Designing a minibinder for a Streptomyces MarR regulator

A glutamate, with an arginine one helical turn away, lies among the leucines, phenylalanines and threonines of this binding site. The target is a MarR family winged helix-turn-helix transcriptional regulator from Streptomyces, possibly just one domain of it, and the binder is a 63-residue minibinder with two helices. All structures and binding effects here came from computer prediction, not laboratory measurement.

Target sequence: MPPCGNALNDRLRERHGIVTSQLEFLRFLRDHPGSRVADPAAEFASGIGVTSKGTERLEKRAWVIRRTNPSDRRSSLLDLTDDGLQLVEAAEATFTETLAELTAGALGGP

Starting binder: SPEEEIKEILEEIAEELFKDLYKEFKEEFDEDEESVEKKVESFLSRLVKRMNEFYNKALKKLQ

Folding the sequences together gives this model.
């Protein structure tokens, strides 16, 4: 049987236009407002966020804004917009809902 | 047991996430397979922590 996409990624993409890697990055920004992220691609190995291509997509959707860092021109300050915050809250709910649906048989149903 | 069944389901989800993340990271990083796998494993550990939080809450529900 050919491999199918992951149910979490499929559901998030369908409902919110993002995947789990982007959700994790948005969660990081919510948890660290005004974060000084020098290089999002370099942070990927530490389990933070999205590739630089993914960051660009989030900026174009107006979920993330990038500002110059007045203290260090080599780094950027990244923040969620109001729409980005609303997205991460909705996507977290979808994440949990999907896990509940996938495990429903083991939990004994509703 | 329901505990083991939930754990098995979550492990299968993690395996599928690994495959999706690997494909995504391989396209984004021009690195060898081992380096990409390490990045995926590091990133996946964050998702697994959230799945473990879900698992713990589900266990309380079974009580």
């Amino acid at each position: 049987m050919p491999p199918c996409g992951n149910a979490l990624n499929d559901r998030l993409r369908e409902r919110h236009g993002i995947v789990t890697s982007q959700l994790e990055f948005l969660r990081f920004l919510r948890d660290h407002p005004g974060s000084r992220v020098a290089d999002p691609a370099a942070e990927f190995a530490s389990g933070i966020g999205v590739t630089s291509k993914g960051t660009e997509r989030l900026e174009k959707r107006a979920w993330v804004i990038r500002r110059t860092n007045p203290s260090d021109r080599r780094s950027s300050l990244l923040d969620l917009t109001d729409d980005g915050l609303q997205l991460v809250e909705a996507a977290e709910a979808t994440f949990t809902e999907t896990l509940a649906e996938l495990t429903a048989g083991a939990l004994g149903g509703p | 047991s329901p505990e083991e069944e939930i754990k098995e389901i979550l492990e299968e989800i993690a395996e599928e996430l690994f495959k999706d993340l690997y494909k995504e990271f391989k396209e984004e990083f021009d690195e060898d397979e081992e380096s990409v796998e390490k990045k995926v494993e590091s990133f996946l550990s964050r998702l697994v922590k959230r799945m473990n939080e879900f698992y713990n809450k589900a266990l309380k529900k079974l009580q």

Each variant was built on and compared with the best design so far, called the template. Replacements always refer to binder residues.

Variant 1. L17K+L47Y changed a leucine on each helix. L17, on the first, had touched target N6 and T20, while L47, on the second, had rested against target T20, E24 and F95. Grafting the pair onto the template greatly loosened its predicted grip, and the complex could no longer be placed reliably. A charge and a bulky ring may both be hard to fit around target T20, but their effects could not be separated.

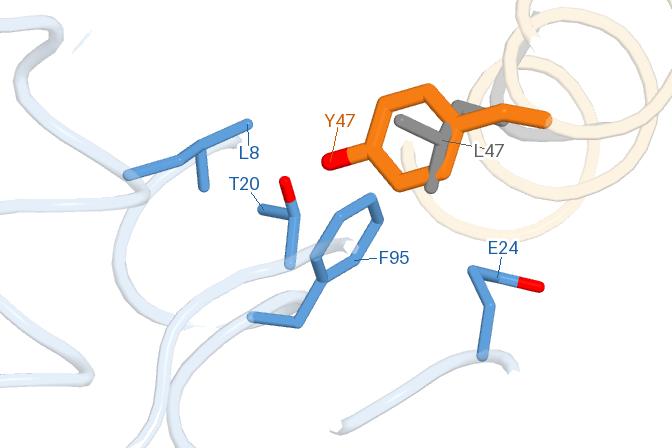
L47Y, laid onto the earlier design's pose, near target L8, T20, E24 and F95, with the old side chain gray, the new one orange and target residues blue. In every panel, a dashed line is a polar contact in that particular model; the text goes by what most predictions agree on, which may be fewer bonds.

Variant 2. R50Y+F54M altered the second helix. R50 had formed a salt bridge with target E24 and touched target F95 and the like-charged R27, while F54 had covered target L99, A100 and T103. The variant was predicted to bind more loosely than the template. Y50 stayed against target R27 and F95 without the bridge, and M54 reached only target T96. Giving up the bridge, the broad nonpolar cover of phenylalanine, or both could account for the loss.

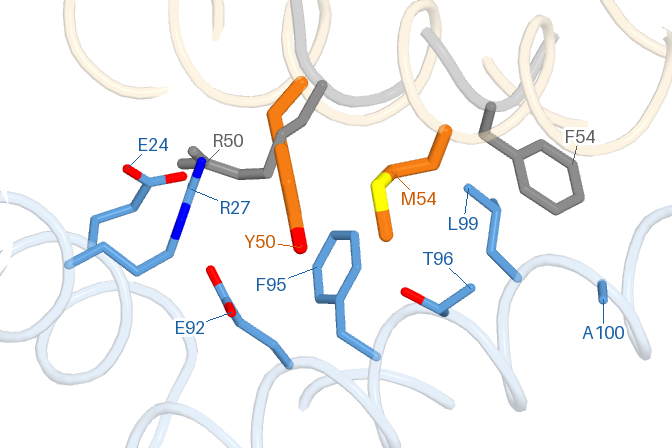
R50Y+F54M with target E24, R27, F95, T96, L99 and A100.

Variant 3. R50S, on its own, shortened the arginine that had bridged to target E24. It appeared in the model to impair binding. S50 hydrogen-bonded to target R27 and still touched target F95, which presumably did not make up for the lost bridge and smaller side chain.

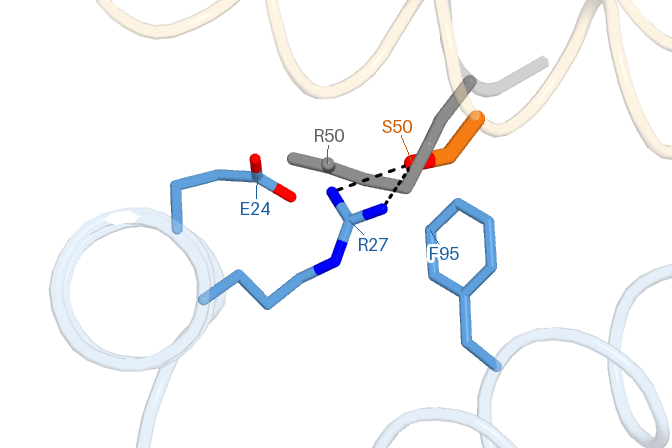
R50S with target E24, R27 and F95.

Variant 4. K38A trimmed a second-helix lysine that had no lasting contact with the target. It left the binder's predicted hold about as it was. The alanine made no contact either, so this position probably contributes little to the interface.

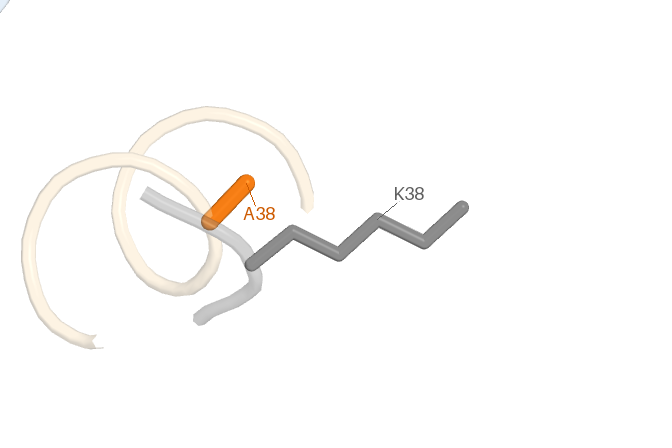
K38A, with no target residue close enough to be drawn.

Variant 5. R50Y+A58V replaced the arginine beside target E24 and R27, along with a second-helix alanine that only grazed target L107. Here predicted binding stayed roughly steady. V58 remained marginal, while Y50 touched target E92 and F95 and hydrogen-bonded to target T96 and the E92 backbone. These bonds, absent in variant 2, may have offset the missing salt bridge.

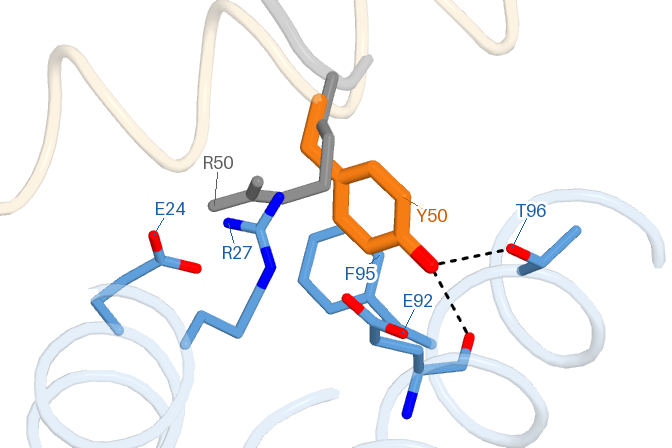
R50Y with target E24, R27, E92, F95 and T96.

Variant 6. E5R reversed the charge of a first-helix residue lying against target A106. Adding it to the template left the predicted grip essentially unchanged. R5 touched the same alanine, though binder I6 no longer did. A methyl group offers no charge to pair with, which may explain the indifference.

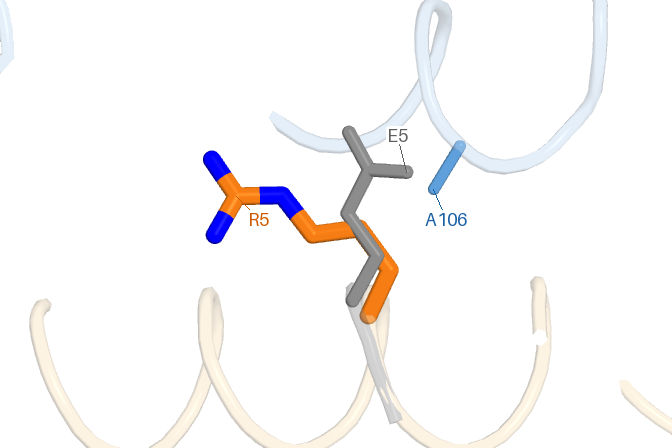
E5R with target A106.

Variant 7. E24K changed a first-helix glutamate that had hydrogen-bonded to target S21. The computed result was a binder likely looser than the template. K24 found no regular partner, and binder L62 lost touch with target L107. A carboxylate can accept a hydrogen bond from serine and a charged lysine cannot, which is a plausible reason for the decline.

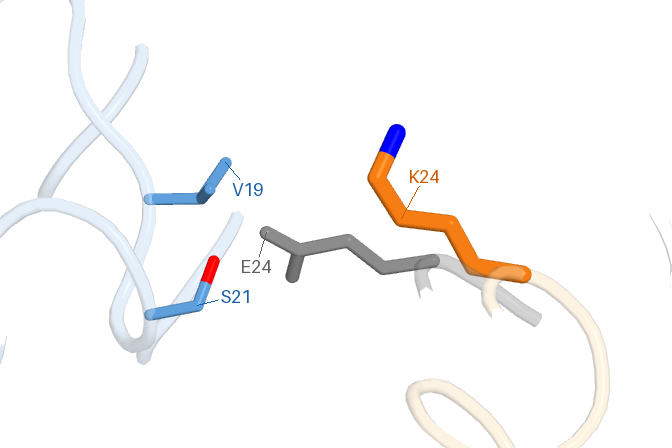
Binder E24K with target V19 and S21.

Variant 8. L17M+F54Y made conservative replacements at the leucine touching target N6 and T20 and the phenylalanine over target L99, A100 and T103. The pair appeared to weaken modelled binding. M17 touched target L8, N9 and T20, while Y54 lay on target T96, L99 and A100 and hydrogen-bonded to T103. However, binder D20 lost its hydrogen bond to target N9, and binder L47 parted from target E24. The new side chains may have unsettled their neighbours, though neither was tested alone.

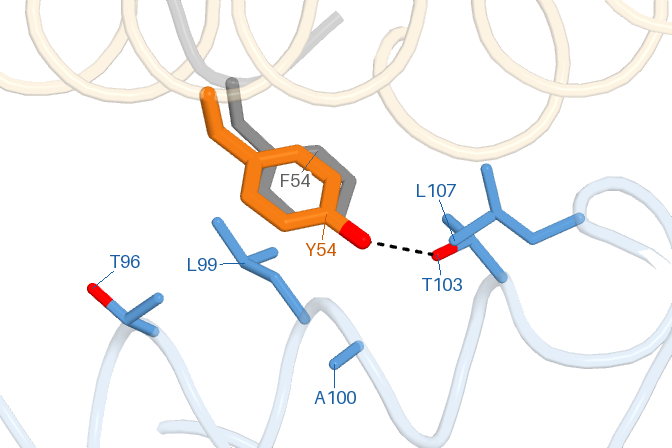
F54Y with target T96, L99, A100, T103 and L107.

Variant 9. F43Y+R50S added a hydroxyl to the second-helix ring that had touched target S21 and F44, and shortened the arginine bridging to target E24. The pair left the predicted hold far tighter, and this variant became the template. Y43 kept the old contacts and added target E24, while S50 touched target F95. Binder F25 also met target S21, and binder M51 met target F95. Since R50S alone had fared worse, the gain probably came from the tyrosine, perhaps helped by the room the serine left. Its polar-tipped ring seems suited to a spot that mixes aromatic and polar neighbours.

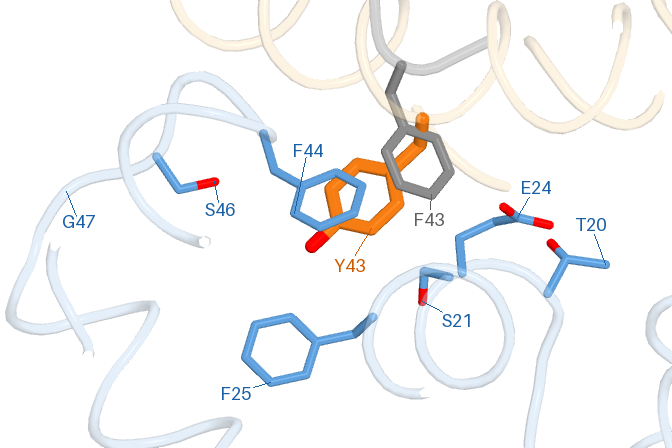
F43Y with target T20, S21, E24, F25, F44 and S46.

Variant 10. E5R+F29Y combined the charge reversal beside target A106 with a replacement in the loop between the helices, where F29 had made no sustained contact. Here predicted binding fell. R5 stayed on target A106, and Y29 touched target T51 and hydrogen-bonded to the backbone of target G49. Binder I6 again lost target A106, but that had been tolerated in variant 6, so the contacts do not explain the drop.

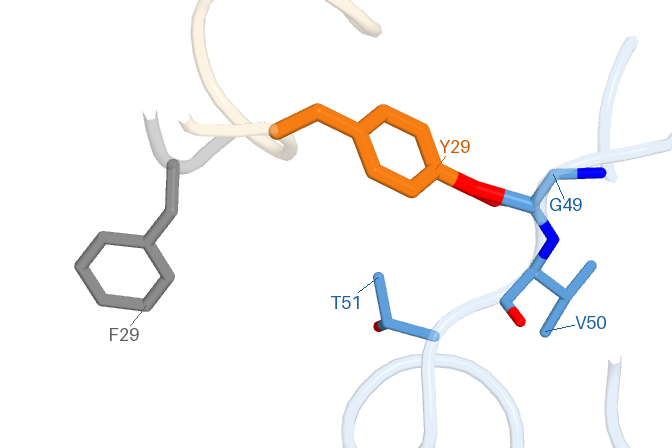
F29Y, with the old binder laid onto the new pose, near target G49, V50 and T51.

Variant 11. S35K lengthened a second-helix serine that had no consistent target partner. Grafting it onto the template loosened the predicted grip. K35 had no partner either, but binder E28 and F29 gained contacts with target T51 and G49, respectively, while binder K39 left target S46 and binder S42 left target F44. Any cost was probably indirect, through a shift of this end of the binder.

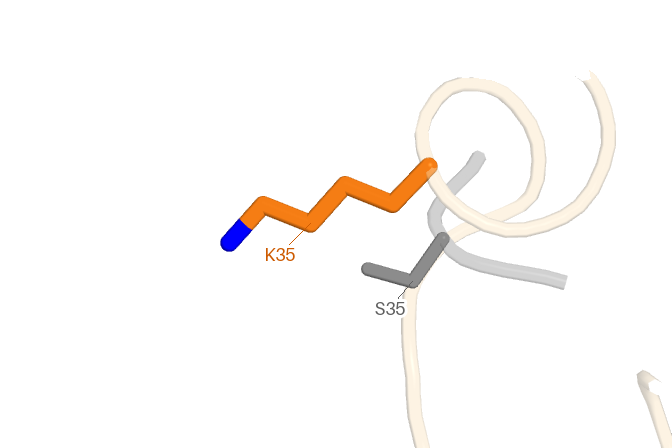
S35K, with no target residue close enough to be drawn.

Variant 12. E5R+E28K reversed the charges of the residue beside target A106 and of a glutamate at the end of the first helix that had no stable contact. The variant was predicted to be far looser than the template. R5 kept target A106, and K28 only brushed target V50. Binder L21, K39 and S42 lost contacts with target S21, S46 and F44, respectively. E5R had been neutral on the earlier template, so suspicion falls on K28, whose charge may suit the region of target K53 and R57 poorly.

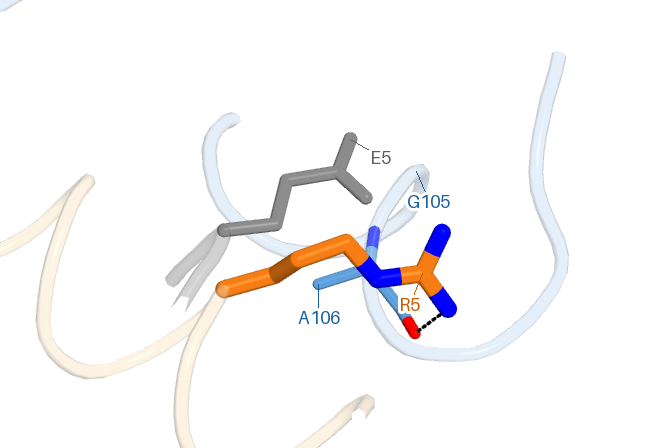
E5R with target G105 and A106.

Variant 13. F29Y, this time alone, changed the loop phenylalanine that had lacked a regular partner. It appeared to impair predicted binding. Y29 touched target I48 and G49 and again hydrogen-bonded to the G49 backbone. This replacement could therefore account for the result of variant 10, although the added contacts do not reveal why it cost anything.

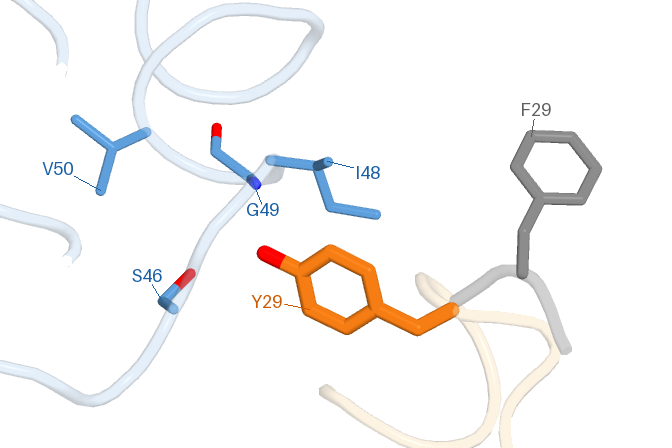
F29Y with target S46, I48, G49 and V50.

Variant 14. K39M replaced a second-helix lysine resting against target S46. It left the modelled hold tighter, and the variant became the new template. M39 kept that contact, while binder S42 lost a hydrogen bond to the backbone of target F44. The contacts alone do not explain the gain, but methionine has a similar reach without a charge, and may be easier to bury against this target loop.

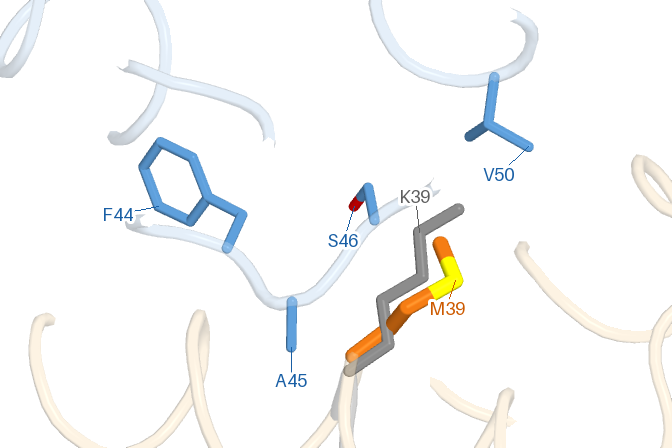
K39M with target F44, A45, S46 and V50.

Variant 15. R46Y replaced a second-helix arginine that had lain against target F44 and formed salt bridges with target E24 and E43, despite the nearby target R27. Here predicted binding dropped. Y46 touched target E24, E43 and F44 and hydrogen-bonded to E43. A neutral ring could fill the space, but probably could not substitute for a positive charge between the glutamates.

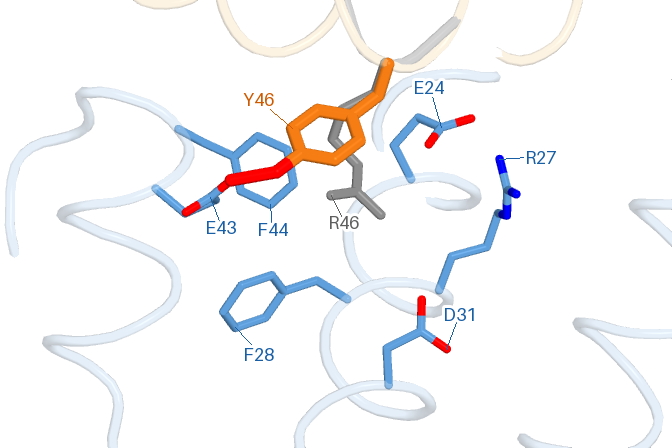
R46Y with target E24, R27, E43 and F44.

Variant 16. S42Y enlarged a second-helix serine that had touched target F44. Putting it into the template weakened the predicted grip. Y42 kept that contact and hydrogen-bonded to target E43, so the contacts give no clear cause. Possibly the ring crowded the glutamate that pairs with binder R46.

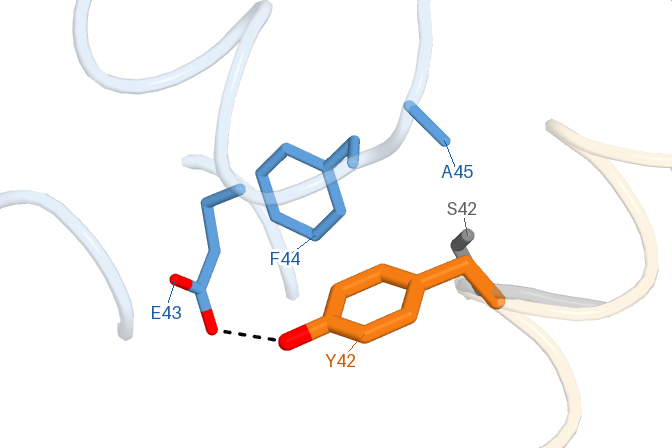
S42Y with target E43, F44 and A45.

Variant 17. L17N put a polar amide in place of the leucine that by now touched target N6, L8 and T20. The computed result was a binder likely far looser than the template. N17 hydrogen-bonded to target N9 but gave up the leucine's contacts, and binder F25 lost target S21. Together with variants 1 and 8, this suggests that the spot favors both the nonpolar character and the shape of leucine.

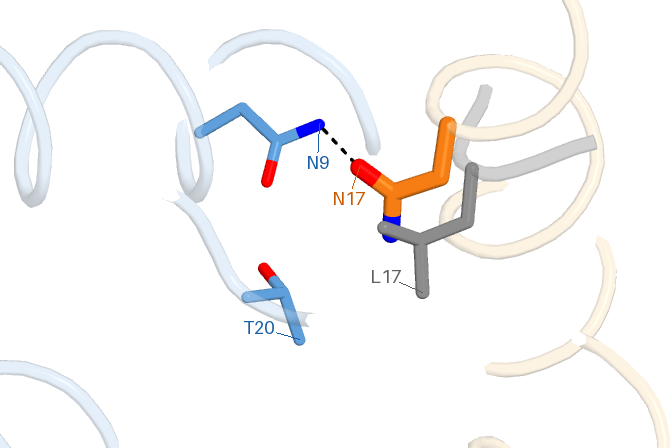
L17N, with the old binder laid onto the new pose, near target N9 and T20.

Variant 18. F29Y+S35K changed the loop phenylalanine, now resting on target V50, and the serine that still had no partner. The pair appeared to have little effect on predicted binding. Y29 kept target V50 and hydrogen-bonded to target R57, while K35 remained unengaged. Each replacement had fared worse on the previous template, so their effects seem to depend on each other or on the surrounding sequence.

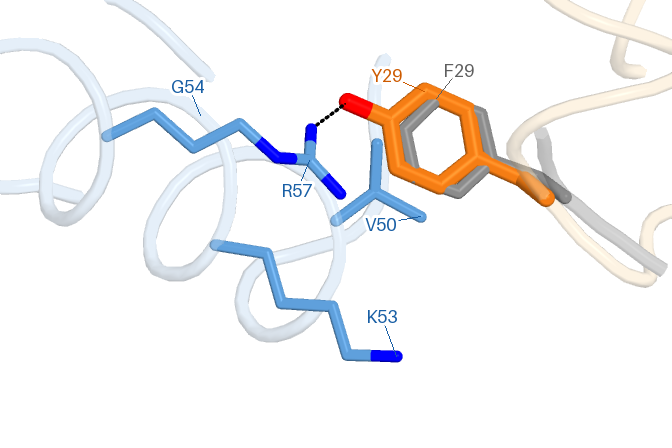
F29Y with target V50, K53, G54 and R57.

Variant 19. D32S removed a charge from a loop position with no persistent target contact. It left the predicted hold much as it was. S32 did not engage the target either, which probably explains the tolerance.

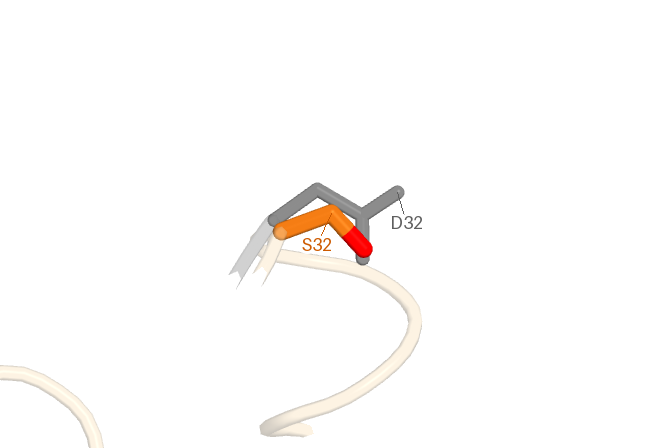
D32S, with no target residue close enough to be drawn.

The best design overall was variant 14, carrying K39M+F43Y+R50S. It was predicted to bind far better than the starting design, with a confidently modelled interface.

Final binder: SPEEEIKEILEEIAEELFKDLYKEFKEEFDEDEESVEKMVESYLSRLVKSMNEFYNKALKKLQ

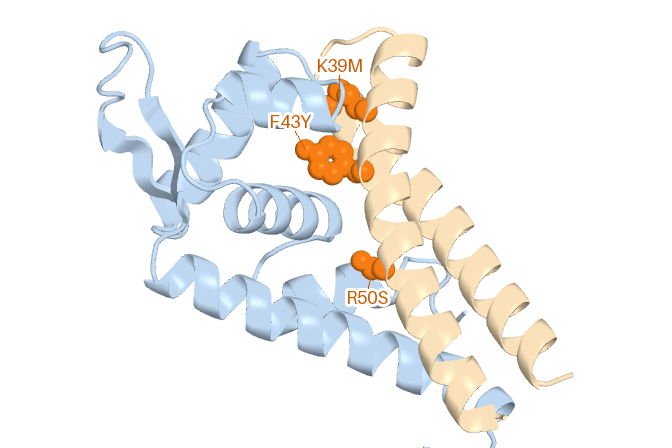
The final complex, with the target pale blue, the binder pale orange and the side chains that differ from the start shown as orange spheres.

For this target, the predictions favor a nonpolar face with a few well-placed polar groups. Binder L47, M51 and F54 covered the target surface running from F95 to T103, and binder L17 sat against target N6, L8 and T20. Binder I6, I9, I13 and L62 extended that face, though they were never varied.

Around target E24, the predictions favor tyrosine at binder position 43, paired with serine at 50, and arginine at 46 to bridge target E24 and E43. They also favor methionine at 39 against target S46, a small residue at 42, and glutamate at binder positions 24 and 28, which in the final model met target S21 and R57, respectively.

The changes to avoid, by the same predictions, are a polar residue at binder position 17, lysine at 24 and probably at 28, and tyrosine at 42 or 46. Binder positions 5, 32 and 38 tolerated the single replacements tried. A new hydrogen bond was no guarantee of progress, since several variants gained one and were still predicted to bind less well.